Q: A tryptophan sits on a strand of the target, a thioredoxin domain-containing protein from Pedobacter, amid a largely hydrophobic patch bordered by helices and loops. A 67-residue minibinder faces it with two helices.

The target sequence: MLCLNFEANSQEIKPLKLGQKIPMAILQQTMPQLTGNSLKPDSLTLATYKGKFIILDFWATWCSSCIYQFAKLENLQQRYQDQIKILLINAVYTKDTPQRMYGILSGEKAPFIKSSLPSVYNDTVLSKLFPHAYLPHYVWLGPKGEFLALTNTDMLNEQTIKSVLEAYKQDETATAKLLKQNKL

The starting binder: MDEEIRDYLRRLRQMAEMLEEHIEAVEDLKKNGDGNSSLAKIFEKFIEPMLKSMSKIARKIIRVLRR

Modelled complex:
Amino acid sequence: MLCLNFEANSQEIKPLKLGQKIPMAILQQTMPQLTGNSLKPDSLTLATYKGKFIILDFWATWCSSCIYQFAKLENLQQRYQDQIKILLINAVYTKDTPQRMYGILSGEKAPFIKSSLPSVYNDTVLSKLFPHAYLPHYVWLGPKGEFLALTNTDMLNEQTIKSVLEAYKQDETATAKLLKQNKL
Amino acid sequence: MDEEIRDYLRRLRQMAEMLEEHIEAVEDLKKNGDGNSSLAKIFEKFIEPMLKSMSKIARKIIRVLRR
């Protein structure tokens, strides 16, 4: 049998459409990350946040409007930490380095203030899955990895979060009712 | 053109692109018989706030022009 291992030649990431789920392989992928607390190498996996809504915030160190929003995002993360996870995503196209990102996220230099939000760096995957022409760019994922929304900064607010949580909760209640009906 | 207005117009174009994607997502679900799903309801919940946000930006253009 001549096995040419064709599967090794075609790892291509196709953009997701609203309503589709992130592939399991991507949810389980280890991604490099840092916070304003340390430059020491660290990583995250999206699957860690299964069951929460995930808000991806695509940013760059040269995007002042991105950085301006970090205080609002910190507040929302704190208030909704049981239901949402906000992740900053810095992709390879930004040409940023972990050192430049830390310079902003650590808040050690004026005018920056410290951010506790984790940021992926050197991303080559999420930026292809969710292509965008503008920064900041926000992607909302559901608890099962569903691509729920694209938003601007104005819609990234408590009212919108509450509305989405309520709509999802209503769906979970309907599912639980069906499961009870099927019990003997 | 005033640079502030140019920025507001850019933001309106970005919002229009996002609105189009959400409307298409709702239409796709309806085409597949899923128009009453929780996902369709979630997509629809973003449409009105997007329109309201665009209206706020448009009013900012008027404010700049009145200076």

A: Every structure and binding effect here is computed by a structure prediction model, not measured.

Q: The first mutant has E21F, K45Q and F46Y. Binder Glu21 grazes target Leu18 and Leu150, Lys45 rests on target Ala167, and Phe46 nestles against target Trp140, Ala149, Thr151, Thr160 and Val164. How does the interaction change?

A: It is predicted to be greatly diminished, with no reliable placement of the binder. Tyrosine's hydroxyl may suit that mostly nonpolar pocket poorly, though the other swaps could contribute. The start remains the working design.

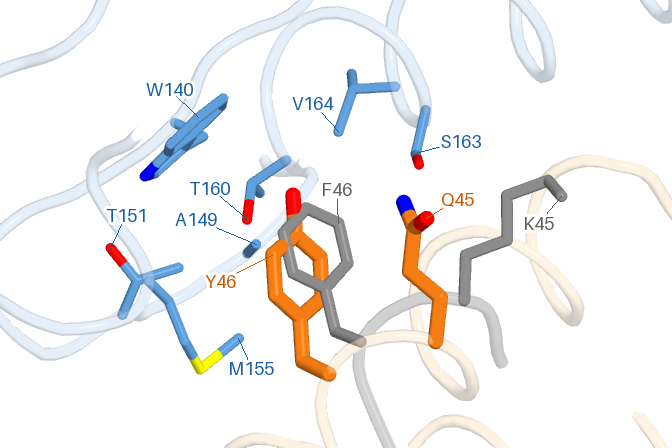
F46Y and K45Q near target Trp140, Thr160 and Val164, with old side chains gray, new ones orange and target residues blue. Each close-up shows one of several predicted models, with close polar atoms joined by dashes; the text follows the consensus of the predictions, so the two can differ.

Q: Next come D2S, M15H and F43I. Binder Asp2 has no steady partner, Met15 touches target Asn152, and Phe43 covers target Leu18, Gly19 and Leu148. Would I regret ordering it?

A: No, predicted binding improves greatly, and this becomes the working design. Ser2 stays free, His15 meets target Asp154, and Ile43 keeps Leu148. Binder Arg11 gains a salt bridge to Asp154, and Gln14 a hydrogen bond to Asn152. The smaller isoleucine may let the helices settle differently, but no swap is isolated.

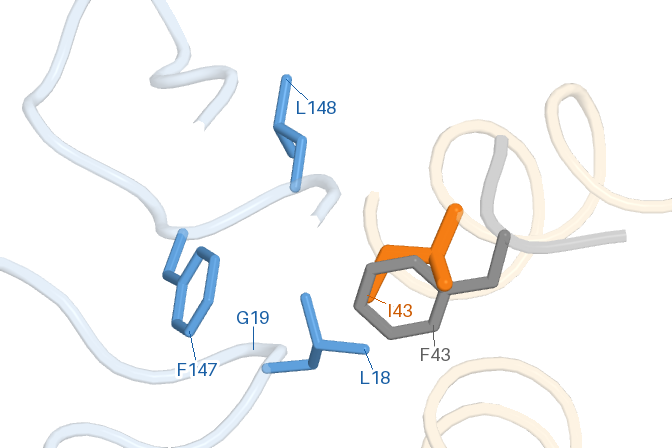
F43I beside target Leu18, Gly19 and Leu148.

Q: Consider H22W, A25Y and S38R. Binder His22 lies against target Leu18, Ala149 and Leu150, Ala25 touches Leu18, and Ser38 hydrogen-bonds to target Asp171. Does this beat the working design?

A: No, predicted binding declines sharply. Trp22 trades Leu150 for a hydrogen bond to the target's Leu148 backbone, Tyr25 reaches Gly19, and Arg38 forms a salt bridge with Asp171. Despite these additions, the bulkier side chains may crowd the fit.

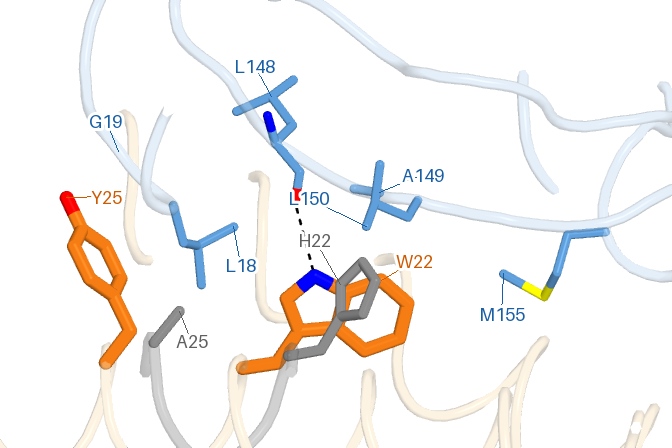
H22W and A25Y near target Leu18, Gly19, Leu148 and Leu150.

Q: Binder Gln14 touches target Tyr134 and hydrogen-bonds to Asn152, Ile42 meets target Leu148, Ala167 and Tyr168, and Phe46 fills the Trp140 pocket. Say whether Q14M, I42L and F46H raise binding.

A: They don't; predicted binding falls steeply, and the model cannot dock the binder with confidence. Methionine cannot reproduce glutamine's hydrogen bond, and histidine brings polar nitrogens into a greasy pocket. Either could matter.

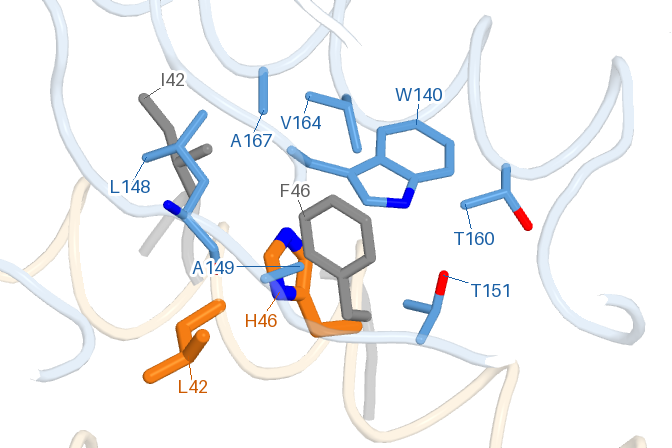
F46H and I42L, overlaid on the earlier design's pose, near target Trp140, Leu148 and Val164.

Q: Now F46H comes with Q14N and E17Q. Binder Phe46 and Gln14 start with those same partners, while Glu17 skims target Tyr134. What happens to the interaction?

A: The prediction is a much weaker one, again without a dependable pose. Every mutant with a more polar ring at binder position 46 has fared this way, suggesting that the pocket prefers phenylalanine, although each also carries other swaps.

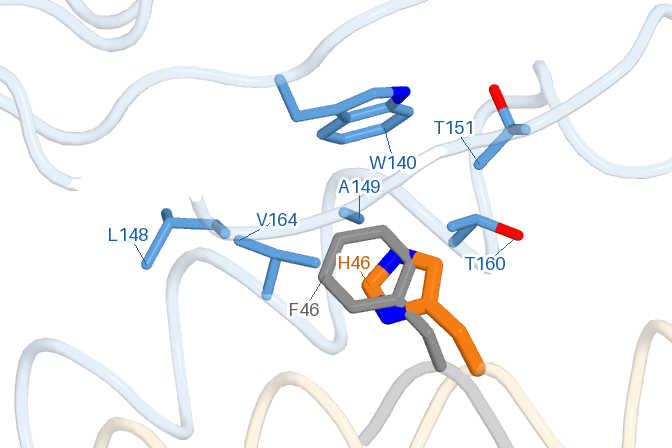
F46H among target Trp140, Leu148, Ala149 and Val164.

Q: Take M18H alone. Binder Met18, on the first helix, lies across target Leu150, Thr151 and Asn152. Is that an order I'd regret?

A: No, modelled binding improves, so His18 joins the working design. It keeps the same partners, while binder Gln14 settles against Asn152 and His15 hydrogen-bonds to target Asp154. A compact polar ring may suit this partly polar stretch better than a flexible methionine.

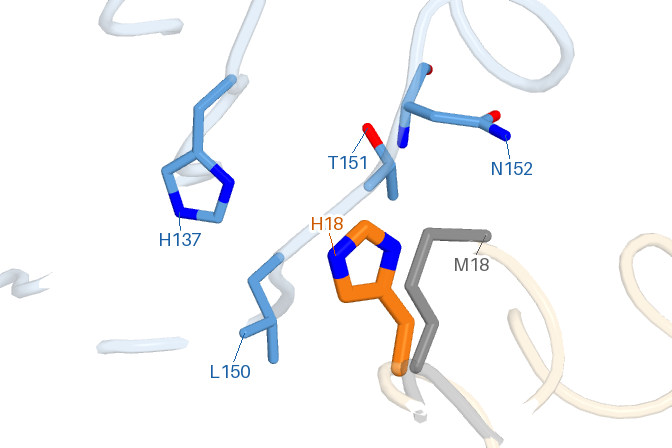
M18H against target Leu150, Thr151 and Asn152.

Q: With R11L, Q14R and S38A, the original binder residues have polar links: Arg11 to target Asp154, Gln14 to Asn152 and Ser38 to Asp171. Has binding improved over the working design?

A: No, it is predicted to decline. Arg14 still bonds to target Asn152 and adds the Pro136 backbone, but Leu11 merely touches Asn152, and Ala38 cannot hydrogen-bond to Asp171. Losing the links to those aspartates plausibly outweighs the addition.

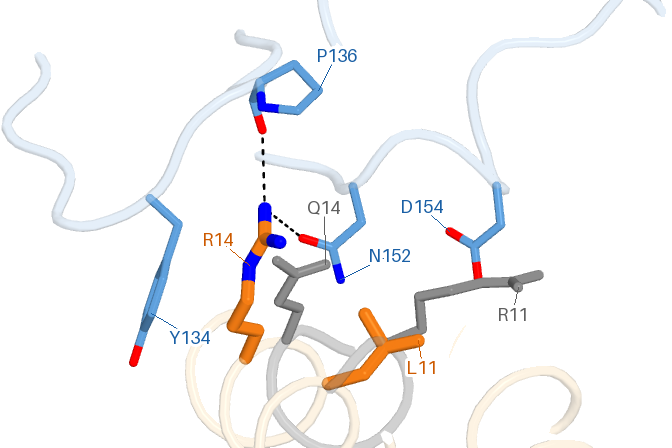
Q14R and R11L near target Tyr134, Pro136, Asn152 and Asp154.

Q: Binder Glu21 touches target Leu150, Ile42 meets Leu148 and Tyr168, and Pro49 rests on Met155. Do E21K, I42M and P49L raise binding?

A: They do in the prediction, and all three enter the working design. Lys21 keeps Leu150, Met42 spreads across target Phe53, Leu148, Val164, Ala167 and Tyr168, and Leu49 shifts to Thr160 and Ser163. Methionine probably fills that hollow better, and removing proline may steady the second helix, but their shares cannot be separated.

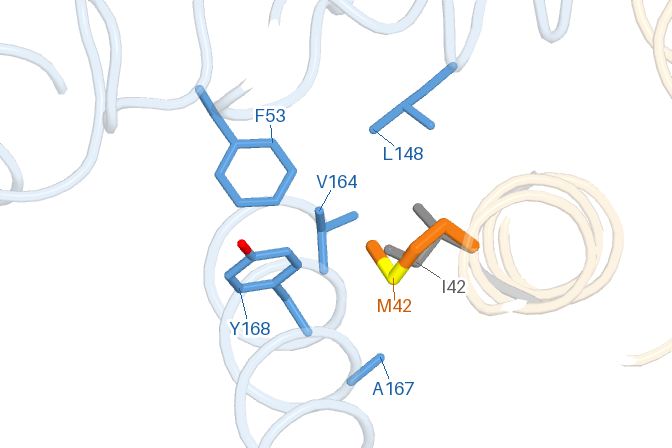
I42M among target Phe53, Leu148, Val164, Ala167 and Tyr168.

Q: Binder Ala25 sits against Leu18 in a target loop. How does A25W alter the interaction?

A: The modelled interaction is diminished, so alanine stays. Trp25 finds no partner beyond Leu18, and binder Met42 loses target Leu148. The large ring may nudge the binder out of position.

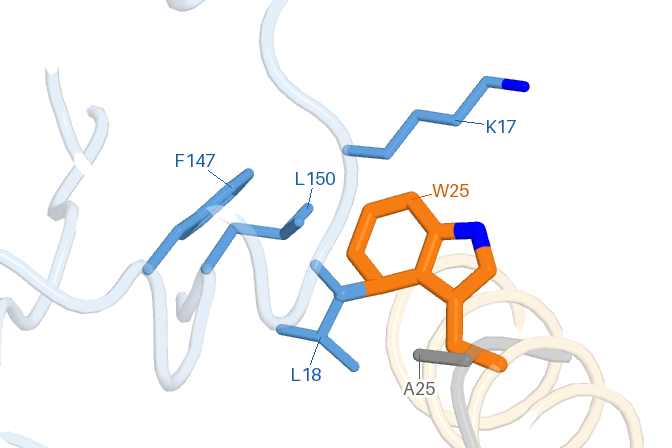
A25W beside target Lys17, Leu18 and Leu150.

Q: Binder His22 contacts target Leu18, Ala149 and Leu150. Would I regret H22L?

A: Not really; predicted binding is essentially unchanged, and the working design keeps histidine. Leu22 retains Leu18 and Ala149 but lets go of Leu150. A similarly sized nonpolar residue appears adequate here.

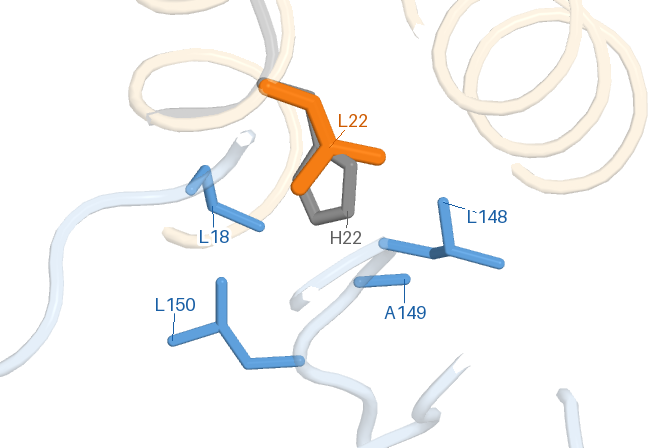
H22L near target Leu18, Ala149 and Leu150.

Q: Next are H15Q, L39T and K56E. Binder His15 touches target Met155, Leu39 touches target Gly19 and Glu146, and Lys56 has no lasting contact. Is this better than the working design?

A: No, predicted binding is on a par, and nothing is kept. Gln15 only brushes its target neighbours, Thr39 retains just Gly19, and Glu56 remains unengaged. The contacts given up seem peripheral.

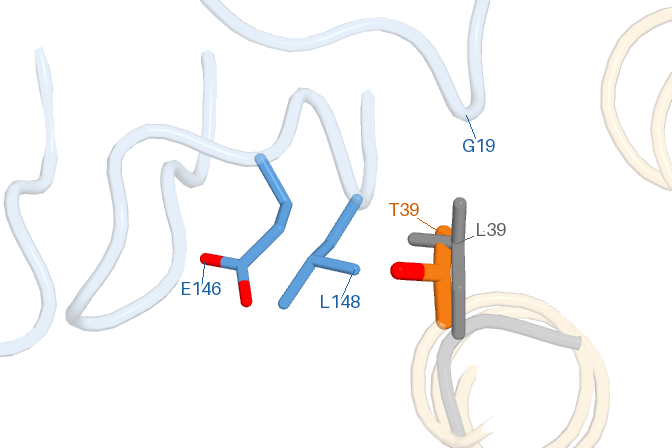
L39T near target Gly19, Glu146 and Leu148.

Q: Binder Arg11 pairs with target Asp154, Gln14 bonds to Asn152, and His22 spans Leu18, Ala149 and Leu150. Say whether R11L, Q14Y and H22I raise binding.

A: They don't; they lower predicted binding substantially. Leu11 cannot form the salt bridge, Tyr14 bonds to the target's Thr151 backbone instead, and Ile22 keeps only Leu18. Binder His18 and Lys21 also lose contacts, suggesting that the first helix sits less snugly.

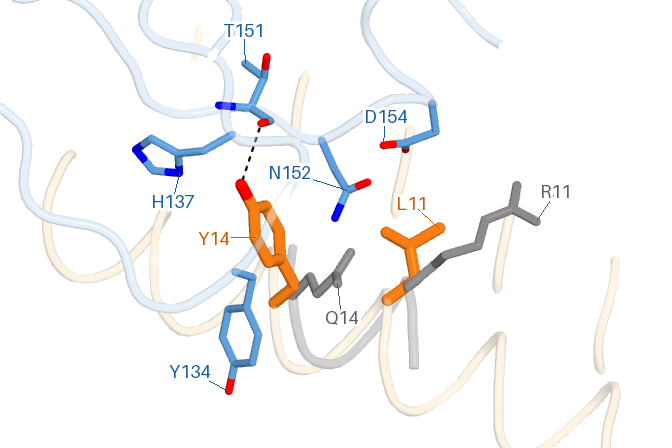
Q14Y and R11L near target Tyr134, Thr151, Asn152 and Asp154.

Q: Binder Ile43 leans on target Leu148. What does I43R do to the interaction?

A: It is predicted to weaken, so isoleucine stays. Arg43 contacts target Leu18 instead, and binder Phe46 also loses Leu148. A long, charged side chain probably covers this nonpolar spot less well.

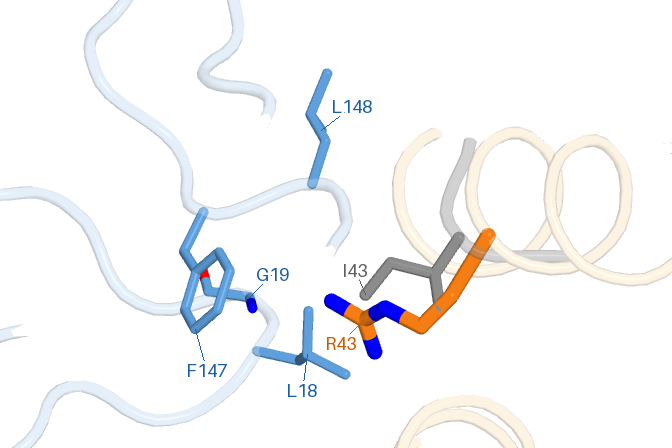
I43R near target Leu18, Gly19 and Leu148.

Q: H15Q and L39T return, with M50R. Binder His15 and Met50 both touch target Met155, and Leu39 touches Gly19 and Glu146. Would I regret this one?

A: Not really; computed binding stays about level, and the working design stands. Gln15 meets target Asn152, Thr39 keeps Gly19, and Arg50 holds Met155 while bonding to the Leu150 backbone. Binder Lys41 gains a salt bridge to target Asp171, but the first helix loses contacts, so gains and losses may cancel.

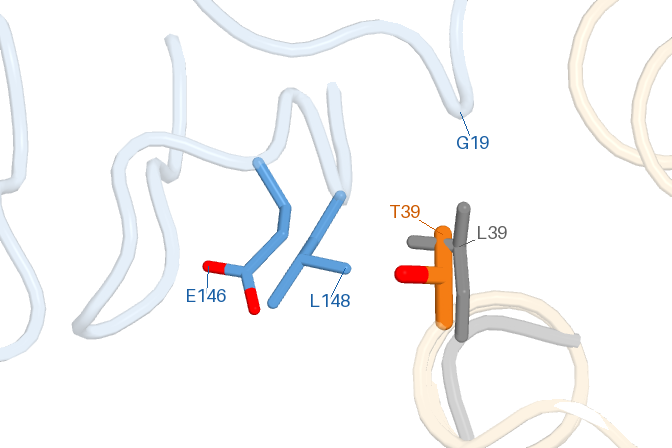
L39T beside target Gly19, Glu146 and Leu148.

Q: Take Q14M, A25P and M50F. Binder Gln14 meets target Tyr134 and Asn152, Ala25 touches Leu18, and Met50 touches Met155. Does binding improve on the working design?

A: No, the prediction shows a decline. Met14 loses the hydrogen bond and hardly reaches Asn152, Pro25 stays on Leu18, and Phe50 adds target Thr151. The missing bond or a proline straining the helix could be responsible.

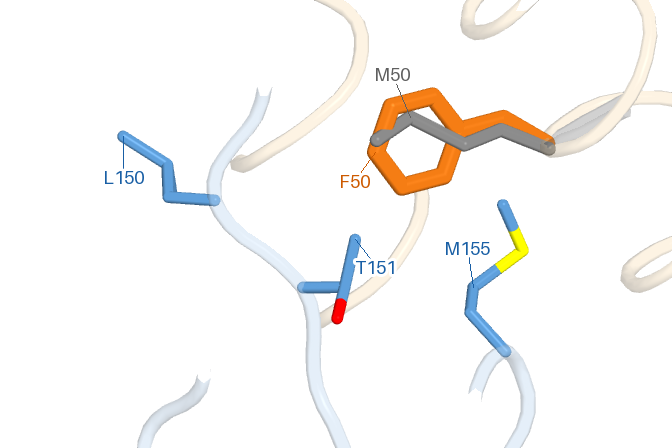
M50F near target Leu150, Thr151 and Met155.

Q: Which design comes out best overall?

A: The eighth mutant, carrying D2S, M15H, M18H, E21K, I42M, F43I and P49L. Its modelled interface is confident, and its predicted binding far exceeds the start's.

Its sequence: MSEEIRDYLRRLRQHAEHLEKHIEAVEDLKKNGDGNSSLAKMIEKFIELMLKSMSKIARKIIRVLRR

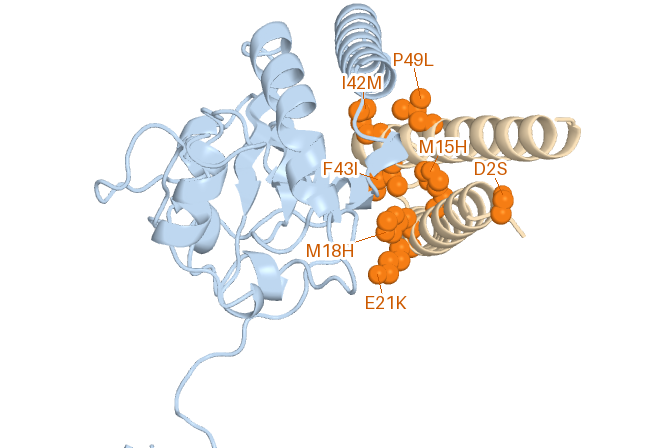
The whole final complex, with the target pale blue, the binder pale orange and side chains that differ from the start as orange spheres.

Q: What does this target want from a binder?

A: The predictions favor a nonpolar core on the binder's second helix: Phe46 against target Trp140, Met42 reaching toward Phe53 and Tyr168, Ile43 on Leu148, and Leu49 along Thr160 and Ser163.

On the first helix they favor His18 across target Leu150 to Asn152, the clearest single-swap gain, with histidine or leucine at 22 and a small residue at 25. Polar links flank the core: binder Arg11 to target Asp154, Gln14 to Asn152 and Ser38 to Asp171, though none is tested alone. Binder positions 15, 39 and 56 seem more forgiving.

The predictions disfavor tryptophan at 25 and arginine at 43. From combined swaps, they also caution against polar rings at 46, extra bulk at 22, and giving up the flanking polar links.